# Substitutions in a nanobody modeled against a YafQ family toxin

The target was a type II toxin-antitoxin system YafQ family toxin from Prevotellaceae.

Target sequence: MELKVTTQFKKDLKRYKHHVNLMNSLEIVLCRLQEEGEVAPEYLPHPLRGDYKDCMECHVMDDFLLIWFDKSEPVIKLLRLGSHAELFGKGKKK

Starting nanobody, numbered sequentially along the chain: QVQLVESGGGLVQVGGSLRLSCVVSGSISRMDLMGWYRQAPGKRREMVADIILASATDYAGSVKGRFTISRDNAKKTSYLQMNNVKPEDTGVYYCRLESYDDYWGQGTQVTVSS

Predicted structure:
């Protein structure tokens, strides 16, 4: 699979560049996603609905989520990285 | 002491190709985001290409389909393959590494001539 990023994902990533454990776990998750098109079951991957139709989500660690779009094979677009509150807000952020 | 050293710049004909290299020297634990930026005279420095972690990429719209970023982690090196170059690609090209700290190379000149 070919991984591509968005401007928003790069902003999300830079926000957490000092979070060593998150960056280490994220690298593991992304390596498998690139090689196999899926993440390991322990990261609890599942499809999203609504505004994130055709997107997947997983729990990279703690309350940190990765969101990606996987319906453009062989391309996977990395969309968001962040906590549940940050990404979905209290009902206001998409 | 981490340093980024660009190479491969120079003169190239319109429609030609050039490959830029950026070698990271020194002790560094992670190379999370490597990128290439460029600056033409009288313009601001702009992103050209980024490559992240497991080789996830992004490109400026003006270079999509013509430029390719890649990396070789064993050599601590980032590459920018520039194909079908245009006069507007002329400028100083800078390598950037964003990890714990933010590092820039000193730049390499690319000049596209007709």
């Amino acid at each position: 699979m070919e991984l591509k990023v968005t401007t928003q994902f790069k902003k999300d990533l830079k926000r957490y560049k000092h979070h060593v454990n998150l960056m280490n776990s994220l690298e593991i998750v992304l390596c498998r996603l690139q090689e196999e098109g899926e993440v390991a079951p322990e990261y609890l991957p599942h499809p999203l609905r609504g505004d994130y139709k055709d997107c997947m989500e997983c729990h990279v660690m703690d309350d940190f989520l990765l969101i990606w779009f996987d319906k453009s094979e062989p391309v996977i677009k990395l969309l968001r990285l962040g906590s549940h509150a940050e990404l979905f807000g209290k009902g206001k952020k998409k | 002491q981490v340093q980024l050293v660009e190479s491969g710049g120079g003169l190239v004909q319109v429609g030609g190709s050039l490959r830029l290299s950026c070698v990271v020297s020194g002790s560094i634990s992670r190379m999370d985001l490597m990128g290439w930026y460029r600056q033409a005279p009288g313009k601001r420095r702009e992103m050209v290409a980024d490559i992240i972690l497991a080789s996830a990429t992004d490109y400026a719209g003006s270079v999509k389909g013509r430029f390719t970023i890649s990396r070789d982690n064993a050599k601590k090196t980032s590459y920018l393959q520039m194909n079908n170059v245009k006069p507007e690609d002329t400028g100083v090209y800078y390598c950037r590494l964003e990890s714990y700290d933010d590092y820039w190379g000193q730049g390499t000149q690319v000049t596209v001539s007709s």

All structures were computed, so every effect on binding is a prediction rather than a measurement.

## CDR2 and the CDR3 edge

The p.Ile52Val substitution in CDR2 was predicted to help binding. Ile52 had rested against target Val5, Lys10 and Leu13, whereas the shorter valine kept only Val5. The contacts did not explain the gain, although a smaller hydrophobic side chain may have fitted more easily. This design became the running best.

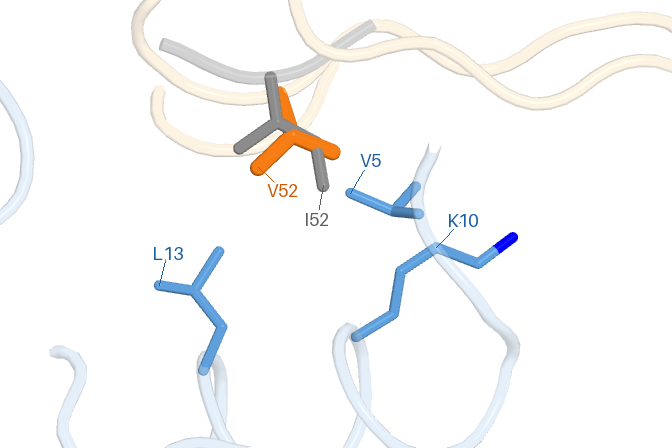
The p.Ile52Val site, with the old side chain in gray, the new one in orange and target Val5, Lys10 and Leu13 in blue. Here and below, any dashes link polar atoms that lie close in one sampled model; the text follows the consensus of the predictions, so the two can differ.

The binder bearing p.Tyr100Gly in CDR3 was modeled to engage the target about as tightly as the running best. The ring's contact with target His18 gave way to a backbone hydrogen bond with target Lys17, suggesting that the ring was dispensable. Glycine was not adopted.

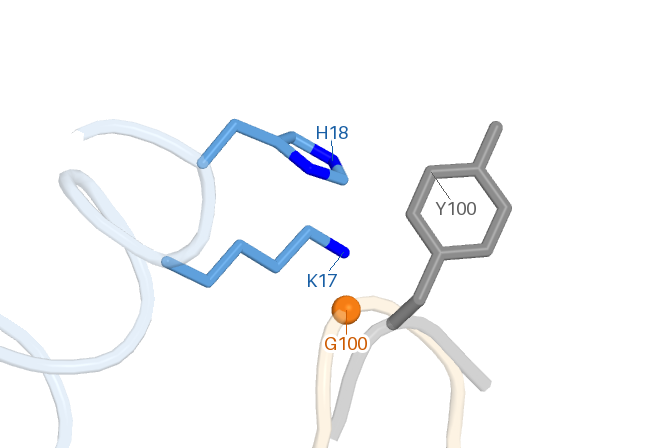
The p.Tyr100Gly site with target Lys17 and His18.

For p.Tyr59Pro in CDR2, the prediction was much poorer binding. Tyr59 had only grazed target Lys4, and proline made no stable contact. Losing so little seemed insufficient as a cause. Proline may instead have distorted the backbone near binder Thr57, which hydrogen-bonded to the main chain of target strand residues Leu3 and Val5. Tyrosine stayed.

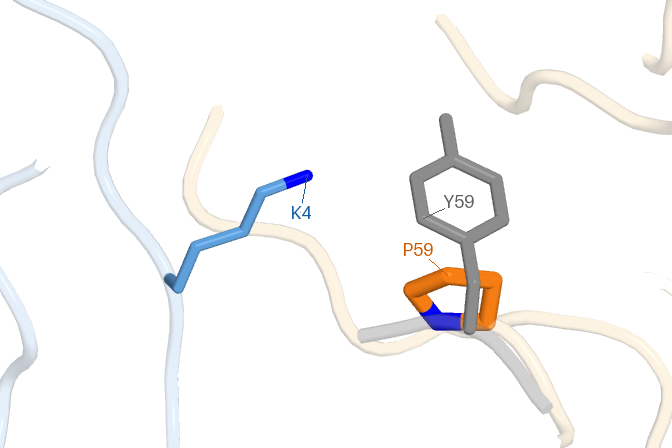
The p.Tyr59Pro site with target Lys4.

Predicted binding rose with p.Tyr100Asn. Asparagine only brushed target Lys17 and His18, but the binder shifted. Its Arg30 settled against target Glu27, and its Met31 gained a backbone hydrogen bond to Lys17 and contact with Leu26, which binder Leu53 left. The benefit may have come from this repositioning, and the design became the running best.

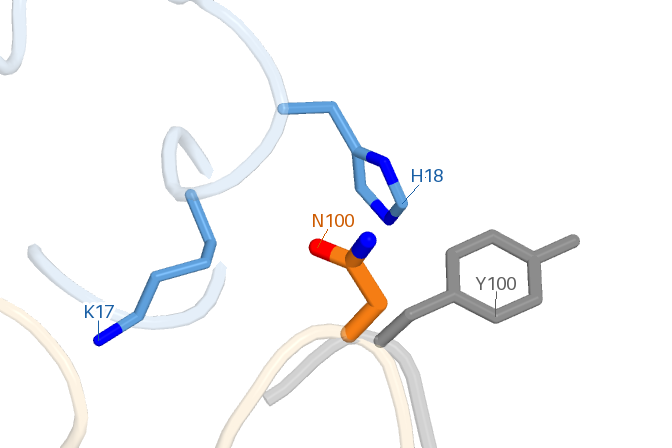
The p.Tyr100Asn site with target Lys17 and His18.

The computed call for p.Val52Phe was a loss. Where valine now lightly touched target Val5 and Leu13, the ring pressed on both and reached Phe9 and Leu30, while binder Arg30 lost its packing against Glu27. With valine also favored over isoleucine, the site appeared to have little room for bulk. Valine was retained.

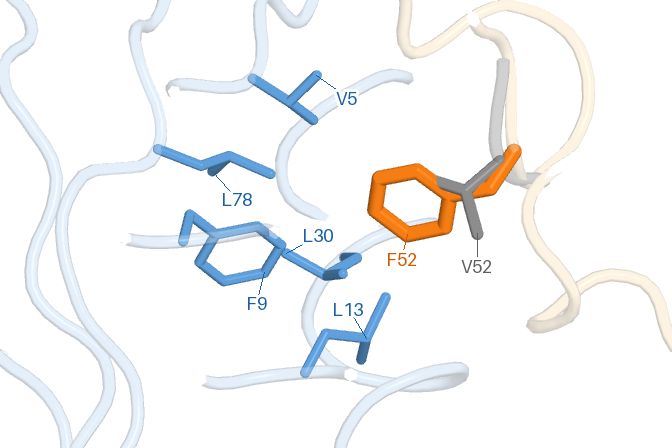
The p.Val52Phe site with target Val5, Phe9, Leu13, Leu30 and Leu78.

The p.Asp58Glu substitution in CDR2 was predicted to hurt binding severely. Glutamate preserved the salt bridge to target Lys10 but lost aspartate's contact with Val5. The pose moved, and binder Met31 parted from target Lys17 and Leu26. Charge alone was apparently insufficient, perhaps because the longer side chain altered the spacing. Aspartate was kept.

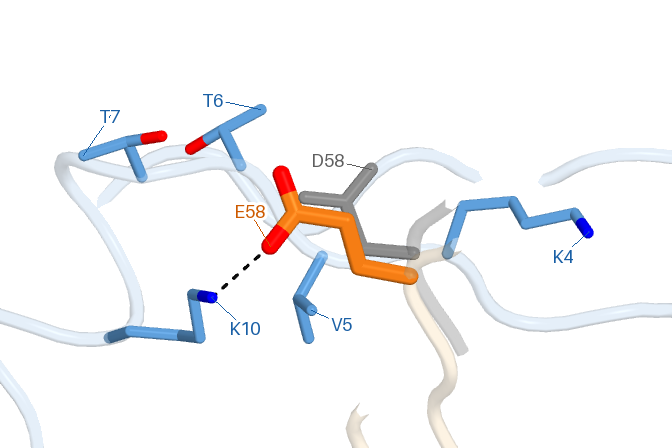
The p.Asp58Glu site with target residues including Val5 and Lys10.

## CDR1 and CDR2 along the target's helices

The binder bearing p.Ser55Asn in CDR2 was expected to engage the target more tightly than the running best. Serine's hydrogen bond to target Gln34 was replaced by faint contact with Leu3 and Gln34. In the shifted pose, binder Arg30 lay against target Met23 and hydrogen-bonded to Asn24, possibly outweighing Met31's lost contacts and the approach of binder Asp32 to the like-charged target Glu27. This design became the running best.

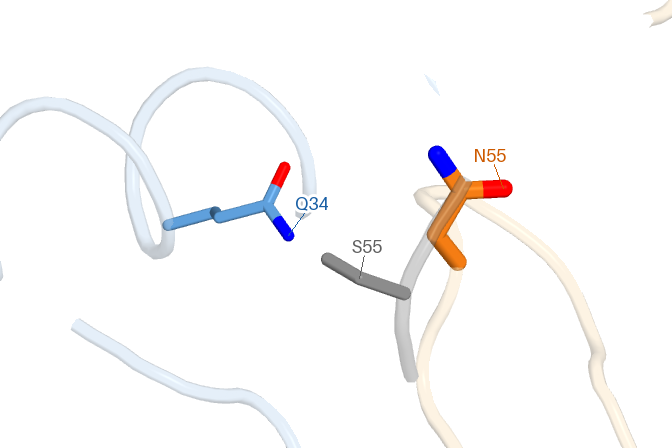
The p.Ser55Asn site with target Gln34.

For p.Arg30Lys in CDR1, the modeled result was poorer binding. Arginine had contacted target Met23, hydrogen-bonded to Asn24 and formed a salt bridge with Glu27. Lysine merely leaned on Glu27 in an altered pose. It kept the charge but lacked the broad guanidinium group that probably served several partners at once, and it was not adopted.

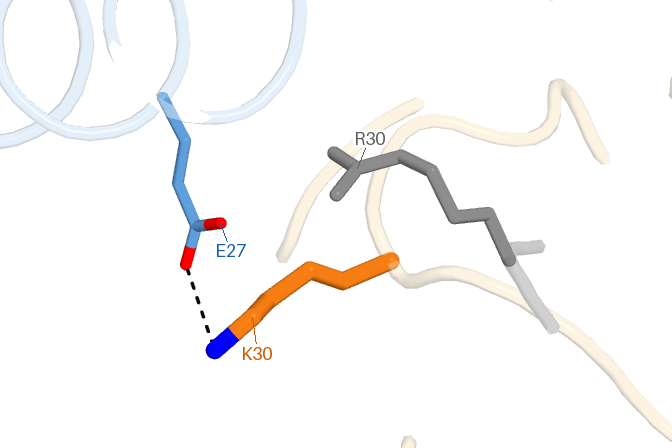
The p.Arg30Lys site with target Glu27, the old binder overlaid on the new pose.

Predicted binding stayed roughly level with p.Leu53Met in CDR2. Methionine kept leucine's contacts with target Leu26 and Glu27 and added Leu30, but binder Arg30 lost its bonds to Asn24 and Glu27 while finding the Lys17 backbone. These effects may have canceled, and the running best was unchanged.

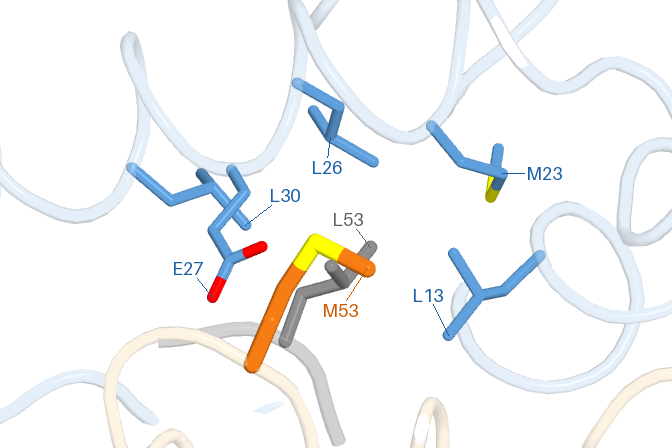
The p.Leu53Met site with target Leu13, Met23, Leu26, Glu27 and Leu30.

## Around target Lys10, Lys14 and Lys17

The computed call for p.Glu98Arg in CDR3 was a large loss. Glutamate had lain against target Lys14 in a salt bridge, and with arginine the binder could not be placed reliably. Reversing the charge probably turned attraction into repulsion, particularly with binder Arg96 already near that lysine. Glutamate stayed.

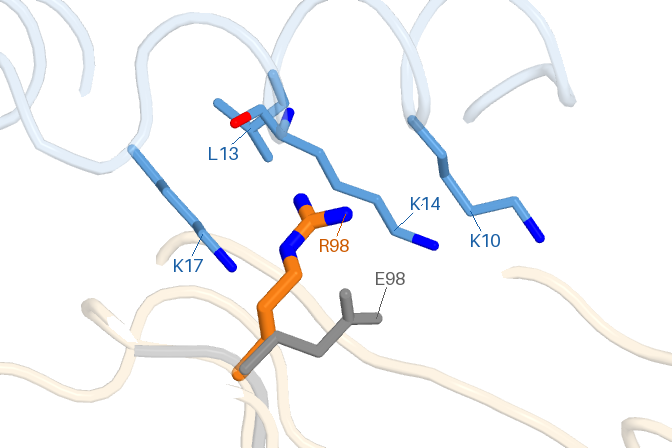
The p.Glu98Arg variant overlaid on the earlier pose, with target Lys10, Leu13, Lys14 and Lys17.

The p.Asp58Val substitution was predicted to hurt binding greatly and was not kept. Valine touched target Val5 but gave up aspartate's packing and salt bridge with Lys10. Together with the glutamate result, this suggested that the position needed both a negative charge and a short reach.

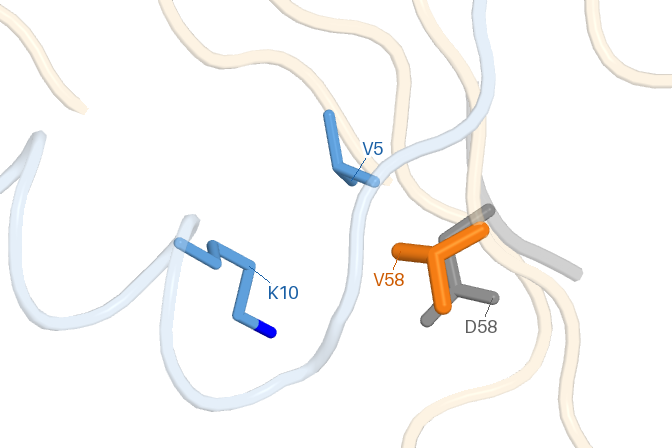
The p.Asp58Val site with target Val5 and Lys10.

The binder bearing p.Asn100Thr was modeled to hold the target about as tightly as the running best. Asparagine had skimmed target His18, and threonine skimmed both Lys17 and His18. Either small polar residue seemed to suit this peripheral site, and asparagine remained.

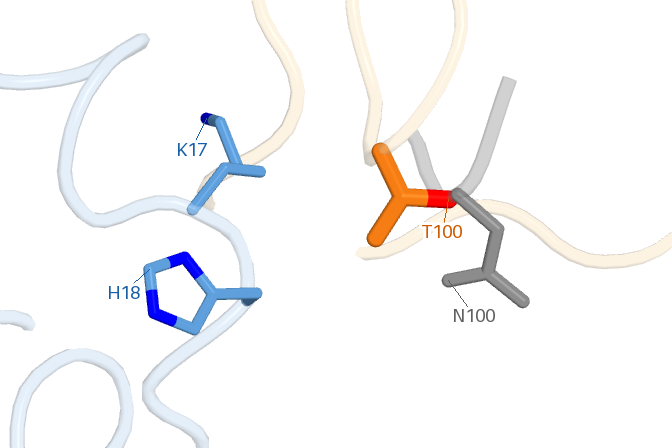
The p.Asn100Thr site with target Lys17 and His18.

For p.Asp50Ser in CDR2, the prediction was weaker binding. Aspartate's packing and salt bridge with target Lys10 were reduced to a hydrogen bond. A neutral hydroxyl presumably offered the lysine less than a carboxylate did, and aspartate was retained.

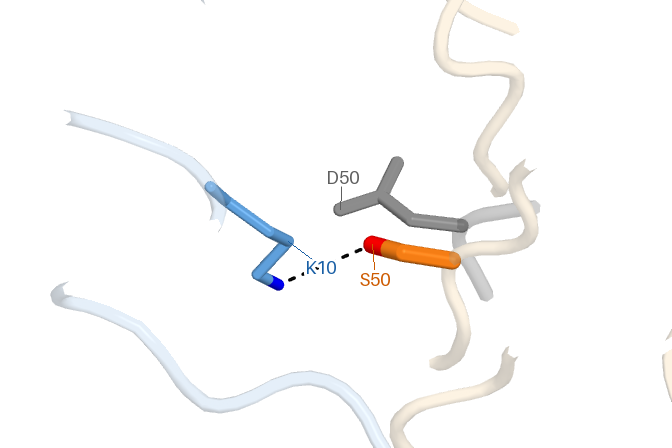
The p.Asp50Ser site with target Lys10.

## The helical face around target Leu13 and Glu27

Predicted binding dropped with p.Leu53Tyr. The ring kept leucine's contact with target Glu27 but left Leu26 for Leu30 and Cys31. The binder moved, and its Arg30 lost Met23 and Asn24 on the target. Tyrosine may have been too bulky to sit where leucine had, and it was not adopted.

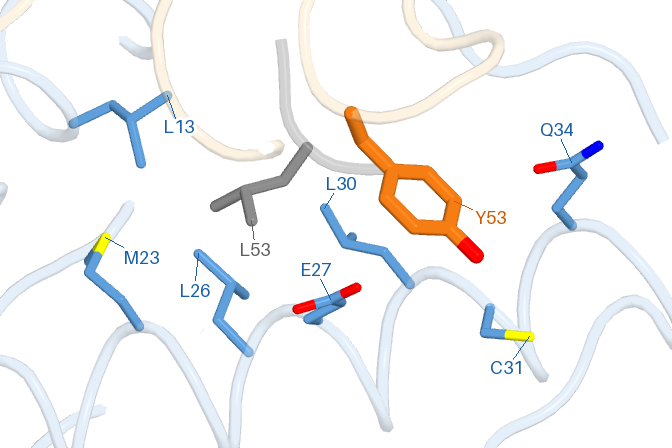
The p.Leu53Tyr site with target residues including Leu26, Glu27, Leu30 and Cys31.

The modeled call for p.Leu53Asn was a large loss. Asparagine lost target Leu26 and made only marginal contact with Glu27 and Cys31, while binder Arg30 again left Met23 and Asn24. Although close to leucine in size, the polar amide was probably a poor match for this largely hydrophobic patch. Leucine stayed.

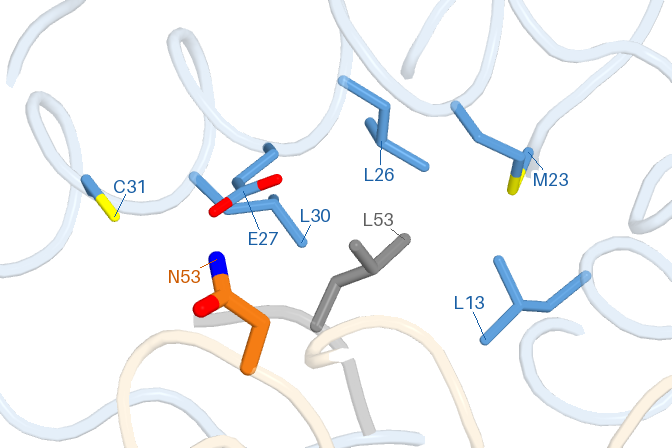
The p.Leu53Asn site with target residues including Leu26, Glu27 and Cys31.

The p.Arg30Phe substitution was predicted to hurt binding badly. The ring rested on target Glu27 but could reproduce neither the salt bridge nor the hydrogen bond to Asn24, and the Met23 contact disappeared. As the pose shifted, binder Leu33 left target Leu13 and Lys14. Removing both charge and hydrogen-bond donors plausibly explained a greater penalty than with lysine, and arginine was kept.

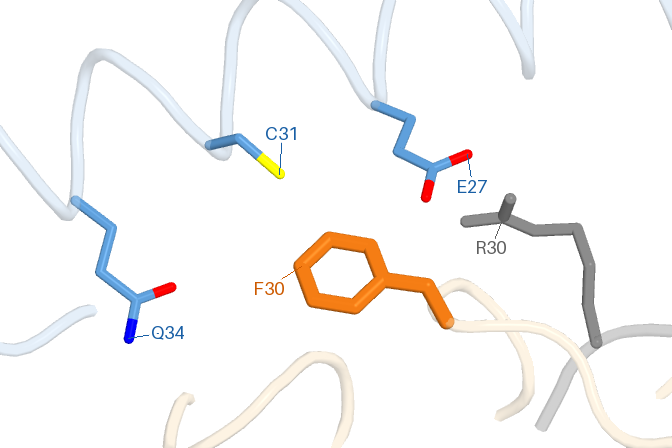
The p.Arg30Phe site with target Glu27, Cys31 and Gln34, the old binder overlaid on the new pose.

The binder bearing p.Leu33Ile in CDR1 was expected to engage the target less tightly than the running best. Isoleucine kept target Lys14 but traded Leu13 for Lys10, and in the new pose binder Arg30 lost target Met23 and Asn24. Branching nearer the backbone may have steered the side chain away from its hydrophobic partner. Leucine was retained.

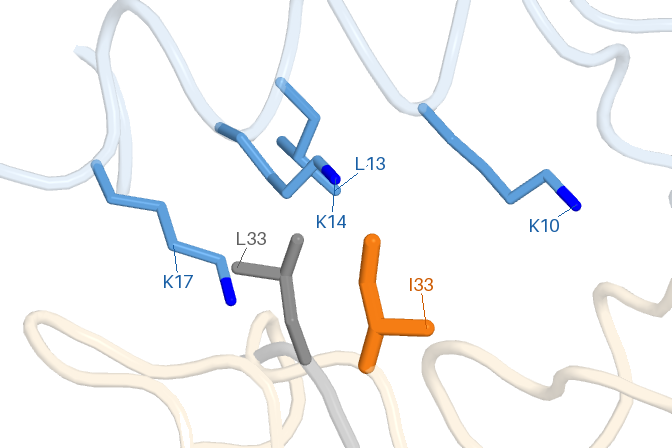
The p.Leu33Ile site with target Lys10, Leu13, Lys14 and Lys17.

For p.Leu53Ile, the prediction was improved binding. Isoleucine kept target Leu26 and Glu27 and also reached Leu13, Met23 and Leu30. Binder Val52 closed onto target Val5 and binder Asp32 drew away from Glu27, although binder Ala54 lost Cys31 and Gln34. The compact, branched shape appeared to fill the patch without displacing binder Arg30, and the substitution was carried forward.

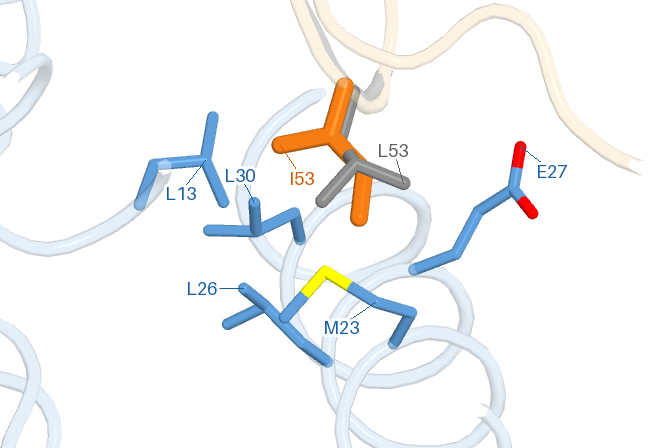
The p.Leu53Ile site with target Leu13, Met23, Leu26, Glu27 and Leu30.

## The interface as a whole

The best design was p.Ile52Val + p.Leu53Ile + p.Ser55Asn + p.Tyr100Asn. It was predicted to bind far better than the starting nanobody, with a confidently modeled interface.

Final sequence: QVQLVESGGGLVQVGGSLRLSCVVSGSISRMDLMGWYRQAPGKRREMVADIVIANATDYAGSVKGRFTISRDNAKKTSYLQMNNVKPEDTGVYYCRLESNDDYWGQGTQVTVSS

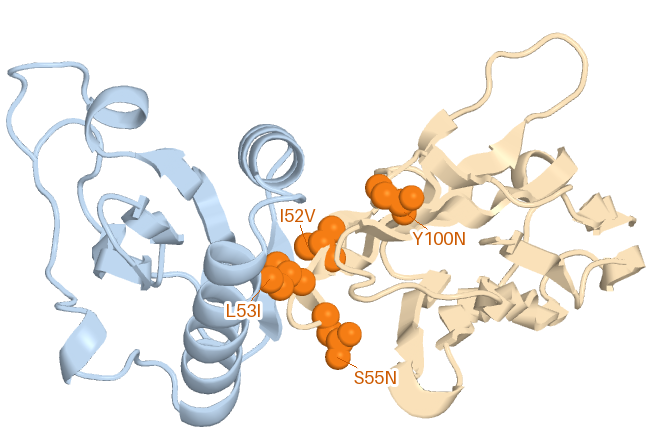
The final complex, with the target in pale blue, the binder in pale orange and side chains differing from the start as orange spheres.

The predictions favored a hydrophobic center flanked by matched charges. At the center, binder Ile53 covered target Leu13, Met23, Leu26 and Leu30, the small Val52 met Val5 and Leu13, and binder Leu33 lay against Leu13 and Lys14. Around it, the models favored aspartates at binder positions 50 and 58 for target Lys10, glutamate at 98 for Lys14, and arginine at 30 for Met23, Asn24 and Glu27. Binder Thr57 supplied backbone pairing with the target strand. At the margins, they preferred asparagine at 55 and a small polar residue at 100.

The predictions argued against aromatic rings at binder positions 30, 52 and 53, a polar amide at 53, proline at 59, and removing or reversing the charges facing the target's lysines. Even conservative exchanges at 30, 33 and 58 were disfavored, suggesting that shape and reach mattered alongside chemical class.